# An antibody interface on bacterial glutaredoxin

An aspartate on one helix of the target, a bacterial glutaredoxin, lay where both chains of the starting antibody Fv met it. Around it were more acidic residues, a short strand and a glycine-rich turn. All structures and outcomes here came from prediction, with nothing measured at the bench.

Target sequence: MIELYLSEHCPYCVKVRNAMEEMQIPYVLRPVIVRSETPIALELKGRGGKAQVPYLVDPDRNVEMYESDDIIDYVRKHSDALLSE

Starting design: VH: EVQLQESGPSLVKPSQTLSLTCSVTGDSVSSNDWSWIRKFPGNKLEYMGYIDIEGDTEYHPSLKSRISITRDTSKNQHYLQLSSVTTEDTATYYCANYRGSYWGEGTLVTVSA VL: DIVLTQSPATLSVTPGDSVSLSCRASQSIFKNLHWYQQKSHESPRLLIKYIQLLHSGIPSRFSGSGSGTDFTLSINSVETEDFGMYFCQQSFDEIRTFGGGTKLEIK

Backbone model:
Amino acid sequence: MIELYLSEHCPYCVKVRNAMEEMQIPYVLRPVIVRSETPIALELKGRGGKAQVPYLVDPDRNVEMYESDDIIDYVRKHSDALLSE
Amino acid sequence: EVQLQESGPSLVKPSQTLSLTCSVTGDSVSSNDWSWIRKFPGNKLEYMGYIDIEGDTEYHPSLKSRISITRDTSKNQHYLQLSSVTTEDTATYYCANYRGSYWGEGTLVTVSA
Amino acid sequence: DIVLTQSPATLSVTPGDSVSLSCRASQSIFKNLHWYQQKSHESPRLLIKYIQLLHSGIPSRFSGSGSGTDFTLSINSVETEDFGMYFCQQSFDEIRTFGGGTKLEIK
């Protein structure tokens, strides 16, 4: 299952959340408080190098990326695999 | 299908301002982030900066004092202004979306007395 | 300021050869490395994003690998339309930078 590091008020994160709802793809939300030192923000910094949102992790395909439109494009291209169990 | 087209003068005199327009079709200028990139003689590419969906800009530090990227949502265009040009600004100028998946054809701008 | 160093500067090959182009970053950029192709008189064309993900319409003979600071673009069985310039580009910084390029030319 893919993981998404998101902040509620970030416009780029809203764009990703709306796209995931449209595609009906389940994901693990990792809620980030931007510019904080919470455990999730520190985890994100360790994985991607910056505590920046949105961030995608697809552990099954060894894929990680920033950029909302890249994330949406990636999930759309892999939607069949991400929906299958 | 997104298409980008650069337009503007091909010759600019030193100390003048270089002004280029990127016309966008197939997408709304307000719905994407847009970049300007230039290619110098000798095949060196330089990322000049971008404007995001909120209208905020980020610029290459070496250009920050003389670059401006703006947009006009009613005309579906975004713009590059580079002030105080020298012959070292001679390059082919490209507009692109921030993701780098769509590029204009590029326009050669020569800075010469 | 993240410097990307590409090697070799020029690579001369015969169609059908398989090749690898190197890109080295001056610091870790994690997975934020992308590849572009630019043929004479054309705009740059996105080939690969995030090390290994082929962009739409890019032939499967192109592939990418690497991590952190060392990255490779591979072309399996070079075709005549593949000759041109290849650039790596990082997106880890807010202002992106390009490598100096590798020219792939016919032997």

Numbering runs sequentially along each chain. Antibody residues are marked heavy or light, and all others belong to the target. The aspartate, D70, formed salt bridges with heavy R99 and light K49 and a hydrogen bond with light Y50. Each variant was built on and compared with the reference, the best design up to that point.

## 1. Light 50, 53 and 91

The light chain took Y to L at position 50, Y in place of L at 53 and S to T at 91, and the variant ranked far worse. No reliable pose emerged. Light Y50 had rested on M65 and hydrogen-bonded to D70 and the Y66 backbone. Leucine cannot form those bonds, a plausible but unisolated cause.

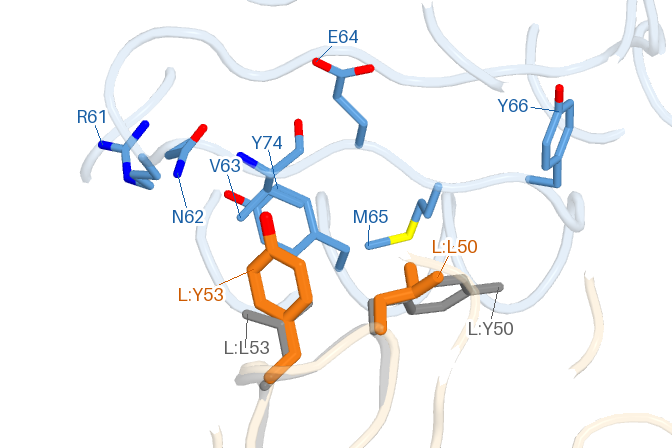
Light Y to L at position 50 and L to Y at 53, overlaid on the earlier pose near target V63, M65, Y66 and Y74, with old side chains gray, new ones orange and the target blue. The close-ups each come from a single predicted structure, whose polar contacts are dashed; some don't hold up in repeat predictions, and the text doesn't count them.

## 2. Heavy 99, light 49 and 92

Heavy R to H at position 99, with light K to G at 49 and F to T at 92, left the ranking essentially unchanged. Salt bridges to D70 and D73 disappeared, although the histidine hydrogen-bonded to D70. Light T92 only grazed G49 and K50. New hydrogen bonds, from light N32 to the G48 backbone and from the light S91 backbone to K50, may have compensated.

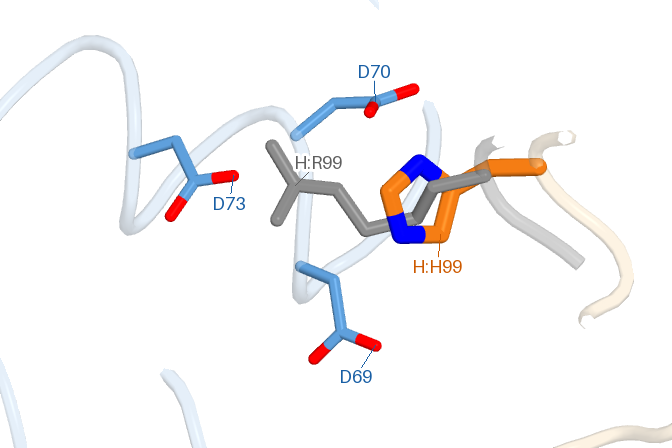
Heavy R to H at position 99, beside target D69, D70 and D73.

## 3. Heavy 98

With heavy Y to K at position 98, the modelled interface improved. The tyrosine in CDR-H3 had merely lain against E67, whereas lysine formed a salt bridge with it. Complementing that charge probably explained the gain, even though heavy D33 now sat near the same glutamate. This variant became the reference.

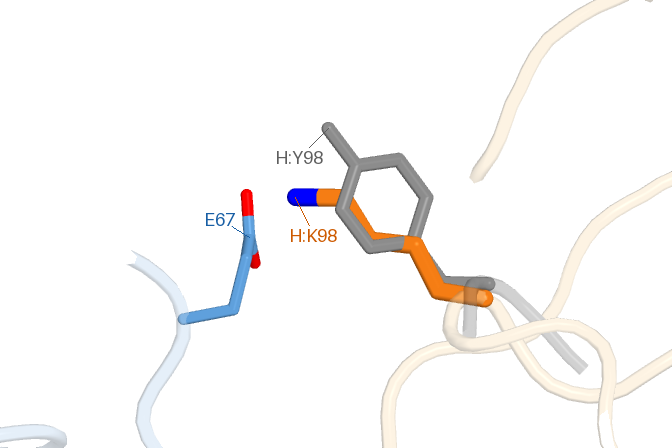
Heavy Y to K at position 98, beside target E67.

## 4. Heavy 32 and 99, light 91

A variant combining heavy N to D at position 32, heavy R to Y at 99 and light S to A at 91 underperformed in silico. Heavy D32 put a negative charge near D69, while heavy Y99 lay against E67 and D69 without arginine's salt bridges. Both changes seemed ill suited to an acidic surface, though neither was tested alone.

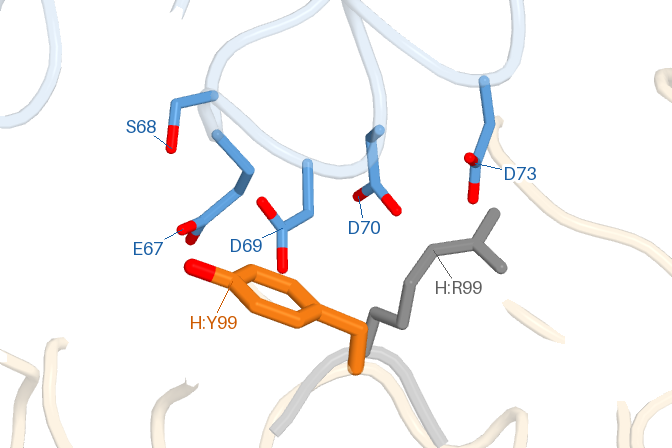
Heavy R to Y at position 99, among target E67, D69, D70 and D73.

## 5. Heavy 31 and 99, light 50

Heavy S to K at position 31, heavy R to M at 99 and light Y to V at 50 were together expected to reduce affinity sharply. Heavy K31 kept the backbone bond to K15. Methionine offered the acidic patch only packing, and valine touched M65 without bonding to Y66 or D70. Removing polar partners of D70 from both chains probably hurt.

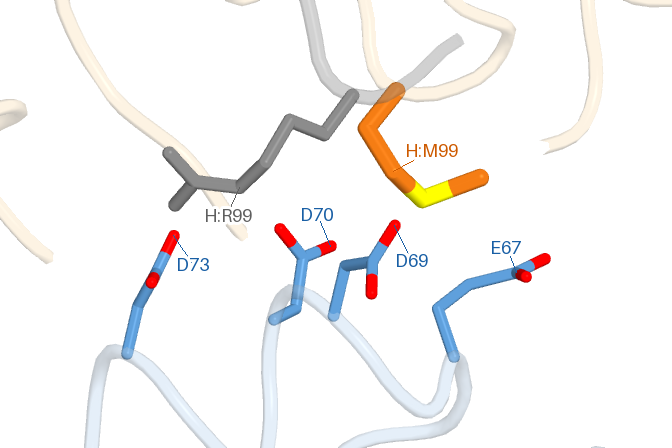
Heavy R to M at position 99, with target E67, D69, D70 and D73.

## 6. Heavy 52, 54 and 99

After heavy D to I at position 52, E to I at 54 and R to K at 99, the variant ranked about level with the reference. Both isoleucines only brushed Y12, and heavy D33 lost its hold on that ring. Lysine bridged to D73 but not D70, suggesting some latitude in how this patch was met.

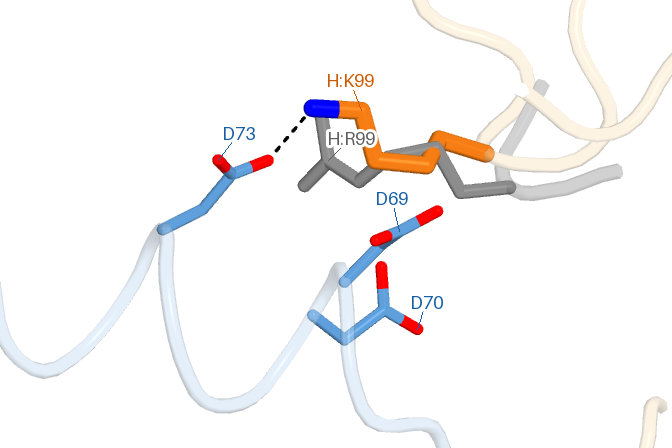
Heavy R to K at position 99, near target D69, D70 and D73.

## 7. Heavy 31

Heavy S to A at position 31 made no appreciable difference in silico. This CDR-H1 residue bonded to K15 through its backbone, which alanine did equally, so the hydroxyl appeared dispensable.

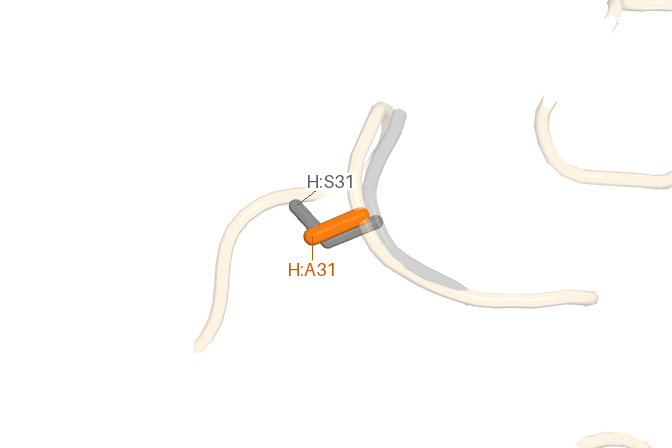
Heavy S to A at position 31, with no target residue near enough to draw.

## 8. Light 53

On its own, light L to Y at position 53 ranked worse. Leucine had nestled against V63 and Y74. The longer tyrosine left V63 for K77 and H78, and light K31 lost its bond to the N62 backbone. The ring may have been too large for the spot.

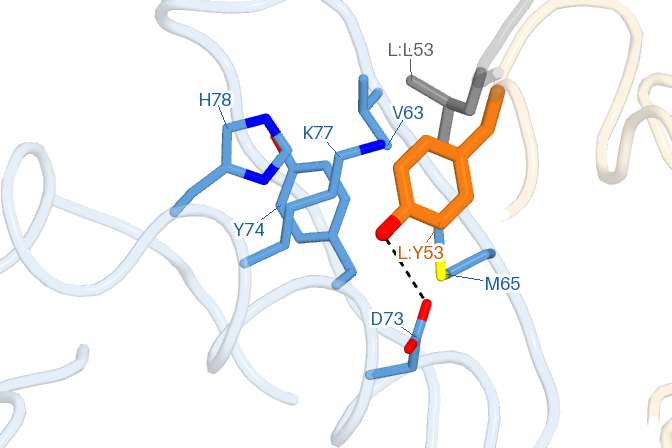
Light L to Y at position 53, among target V63, Y74, K77 and H78.

## 9. Light 50

The modelled interface deteriorated severely with light Y to P at position 50. Proline scarcely reached M65 and made neither of tyrosine's hydrogen bonds. The salt bridge from heavy K98 to E67 also vanished, and new contacts elsewhere did not make up the loss. This CDR-L2 position appeared to need a large side chain able to donate a hydrogen bond, though proline may also have strained the loop.

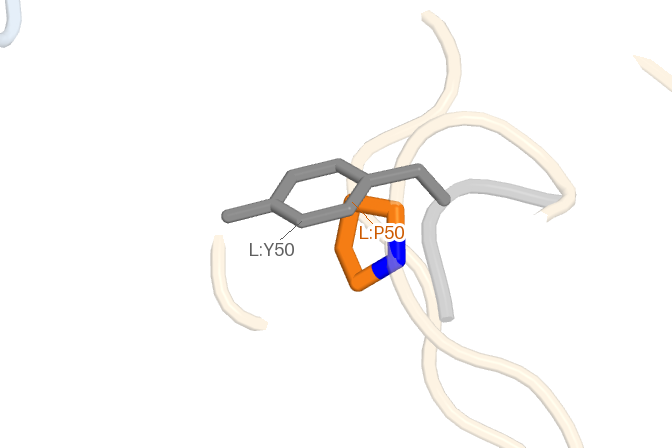
Light Y to P at position 50, with the old binder overlaid on the new pose and no target residue near enough to draw.

## 10. Light 92

Light F to L at position 92 outperformed the reference in silico and replaced it. Leucine preserved the packing on G49 and K50 and the backbone bond to K50. Nearby, light N32 gained a bond to the G48 backbone and contact with Y66, and the light S91 backbone bonded to K50. A smaller side chain probably let the light chain settle closer to the turn.

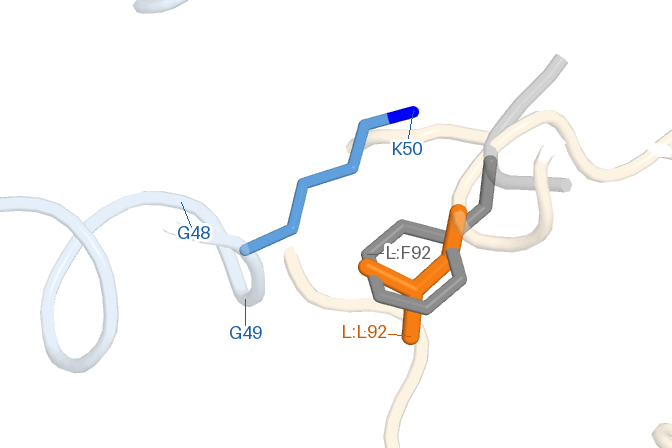
Light F to L at position 92, against target G48, G49 and K50.

## 11. Heavy 33 and 98, light 50

Heavy D to N at position 33, heavy K to R at 98 and light Y to W at 50 were jointly expected to enhance affinity, and all were carried forward. Tryptophan spread across M65, Y66 and E67 while still hydrogen-bonding to D70. Asparagine removed a negative charge near E67 but largely let go of Y12. Heavy R98 made no lasting contact, and light K49 picked up a salt bridge to E67. Broader packing and reduced repulsion were both plausible contributors, but could not be separated.

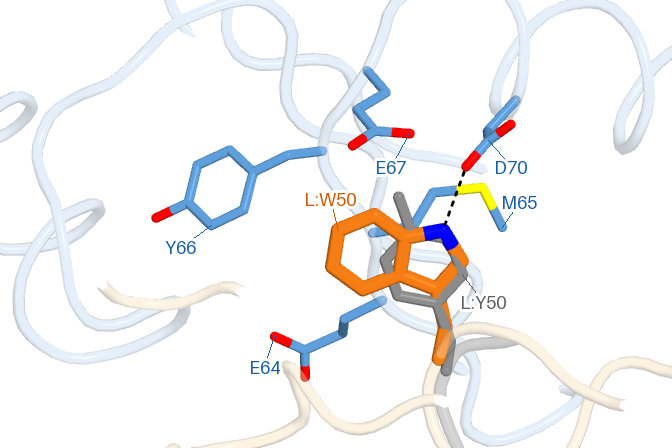
Light Y to W at position 50, over target M65, Y66, E67 and D70.

## 12. Light 30, 54 and 94

The light substitutions F to S at position 30, L to I at 54 and E to Q at 94 ranked far worse. Phenylalanine had covered G48 and G49, whereas serine reached only G48. The other two positions had been marginal contacts. Glycines expose flat backbone that suits a ring, so losing that cover was a likely, unproven cause.

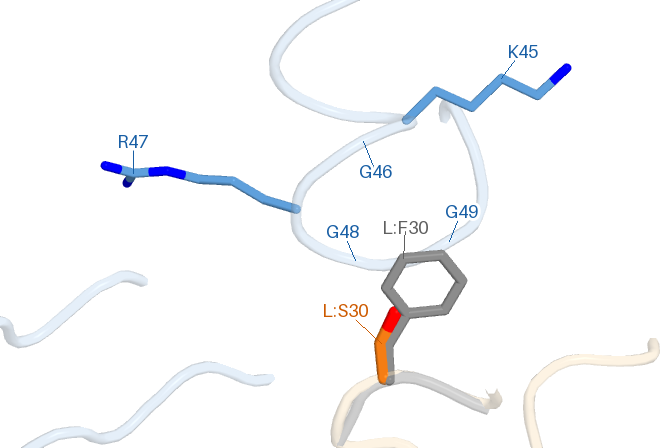
Light F to S at position 30, by target G48 and G49.

## 13. Light 92

Light L to W at position 92 underperformed badly in silico. Tryptophan touched G49 and K50 and made a backbone bond to K50, but light K31 lost its bonds to N62, and light N32 its bond to G48. The bulk probably displaced neighbouring CDR-L1, consistent with leucine's earlier advantage over phenylalanine.

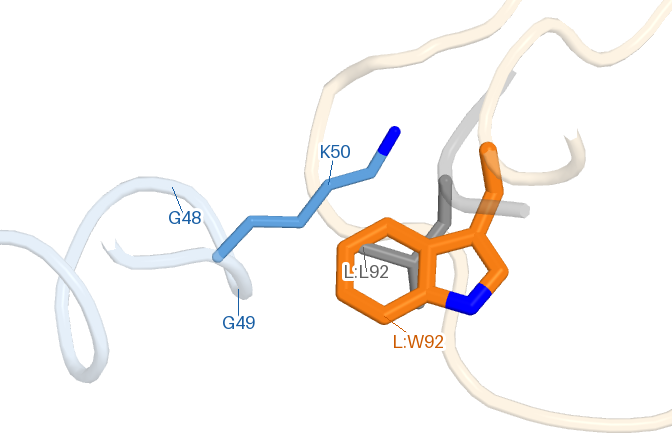
Light L to W at position 92, against target G48, G49 and K50.

## 14. Light 30, 50 and 96

With light F to W at position 30, W to T at 50 and R to P at 96, the modelled interface deteriorated greatly. Light W30 kept the glycine contacts and added a bond to the G46 backbone. However, threonine gave up the D70 bond and most of the packing, and E67 lost its salt bridges to light R96 and light K49. Those losses apparently outweighed renewed heavy-chain contact with Y12.

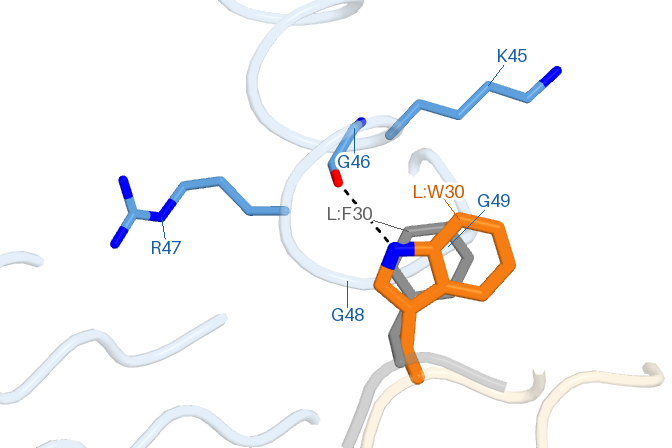
Light F to W at position 30, along target G46, G48 and G49.

## 15. Light 91

Light S to D at position 91 was expected to reduce affinity. The backbone bond to K50 survived, but the carboxylate sat near E67, which lost its salt bridge to light K49. Charge repulsion was the likely explanation.

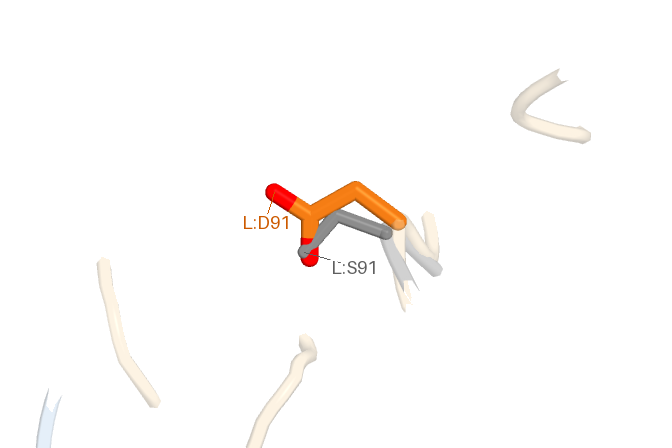
Light S to D at position 91, with no target residue near enough to draw.

## The resulting design

The best design was variant 11, which ranked far better than the start and had a confidently predicted interface. It differed by heavy D to N at position 33 and Y to R at 98, and light Y to W at 50 and F to L at 92.

Final design: VH: EVQLQESGPSLVKPSQTLSLTCSVTGDSVSSNNWSWIRKFPGNKLEYMGYIDIEGDTEYHPSLKSRISITRDTSKNQHYLQLSSVTTEDTATYYCANRRGSYWGEGTLVTVSA VL: DIVLTQSPATLSVTPGDSVSLSCRASQSIFKNLHWYQQKSHESPRLLIKWIQLLHSGIPSRFSGSGSGTDFTLSINSVETEDFGMYFCQQSLDEIRTFGGGTKLEIK

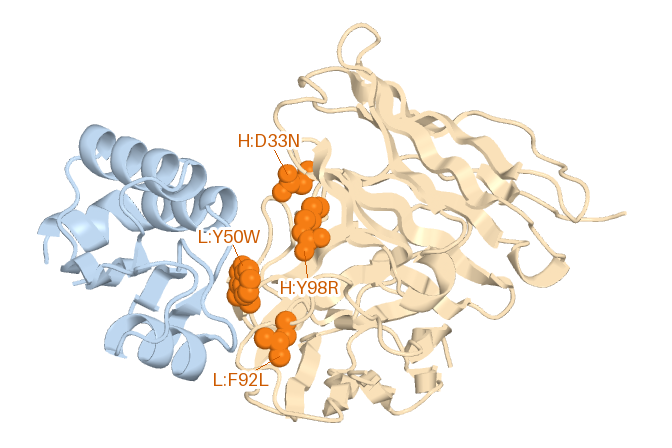
The final complex, with the target pale blue, the antibody pale orange and the substituted side chains as orange spheres.

## What the target asked for

The predictions favored a large aromatic at light 50 that could lie across target M65 to E67 and donate a hydrogen bond to D70. Every variant with a smaller residue there fared far worse. They also favored positive charge facing E67, D70 and D73, supplied by light K49, light R96 and heavy R99, although variants with histidine or lysine at heavy 99 held level.

At the glycine turn, the preferred arrangement was phenylalanine at light 30 and leucine at light 92, with light K31 and light N32 bonded to target N62 and G48. Leucine also suited light 53, against V63 and Y74. The predictions argued against larger rings at light 53 or 92, and against new acidic residues near E67 or D69.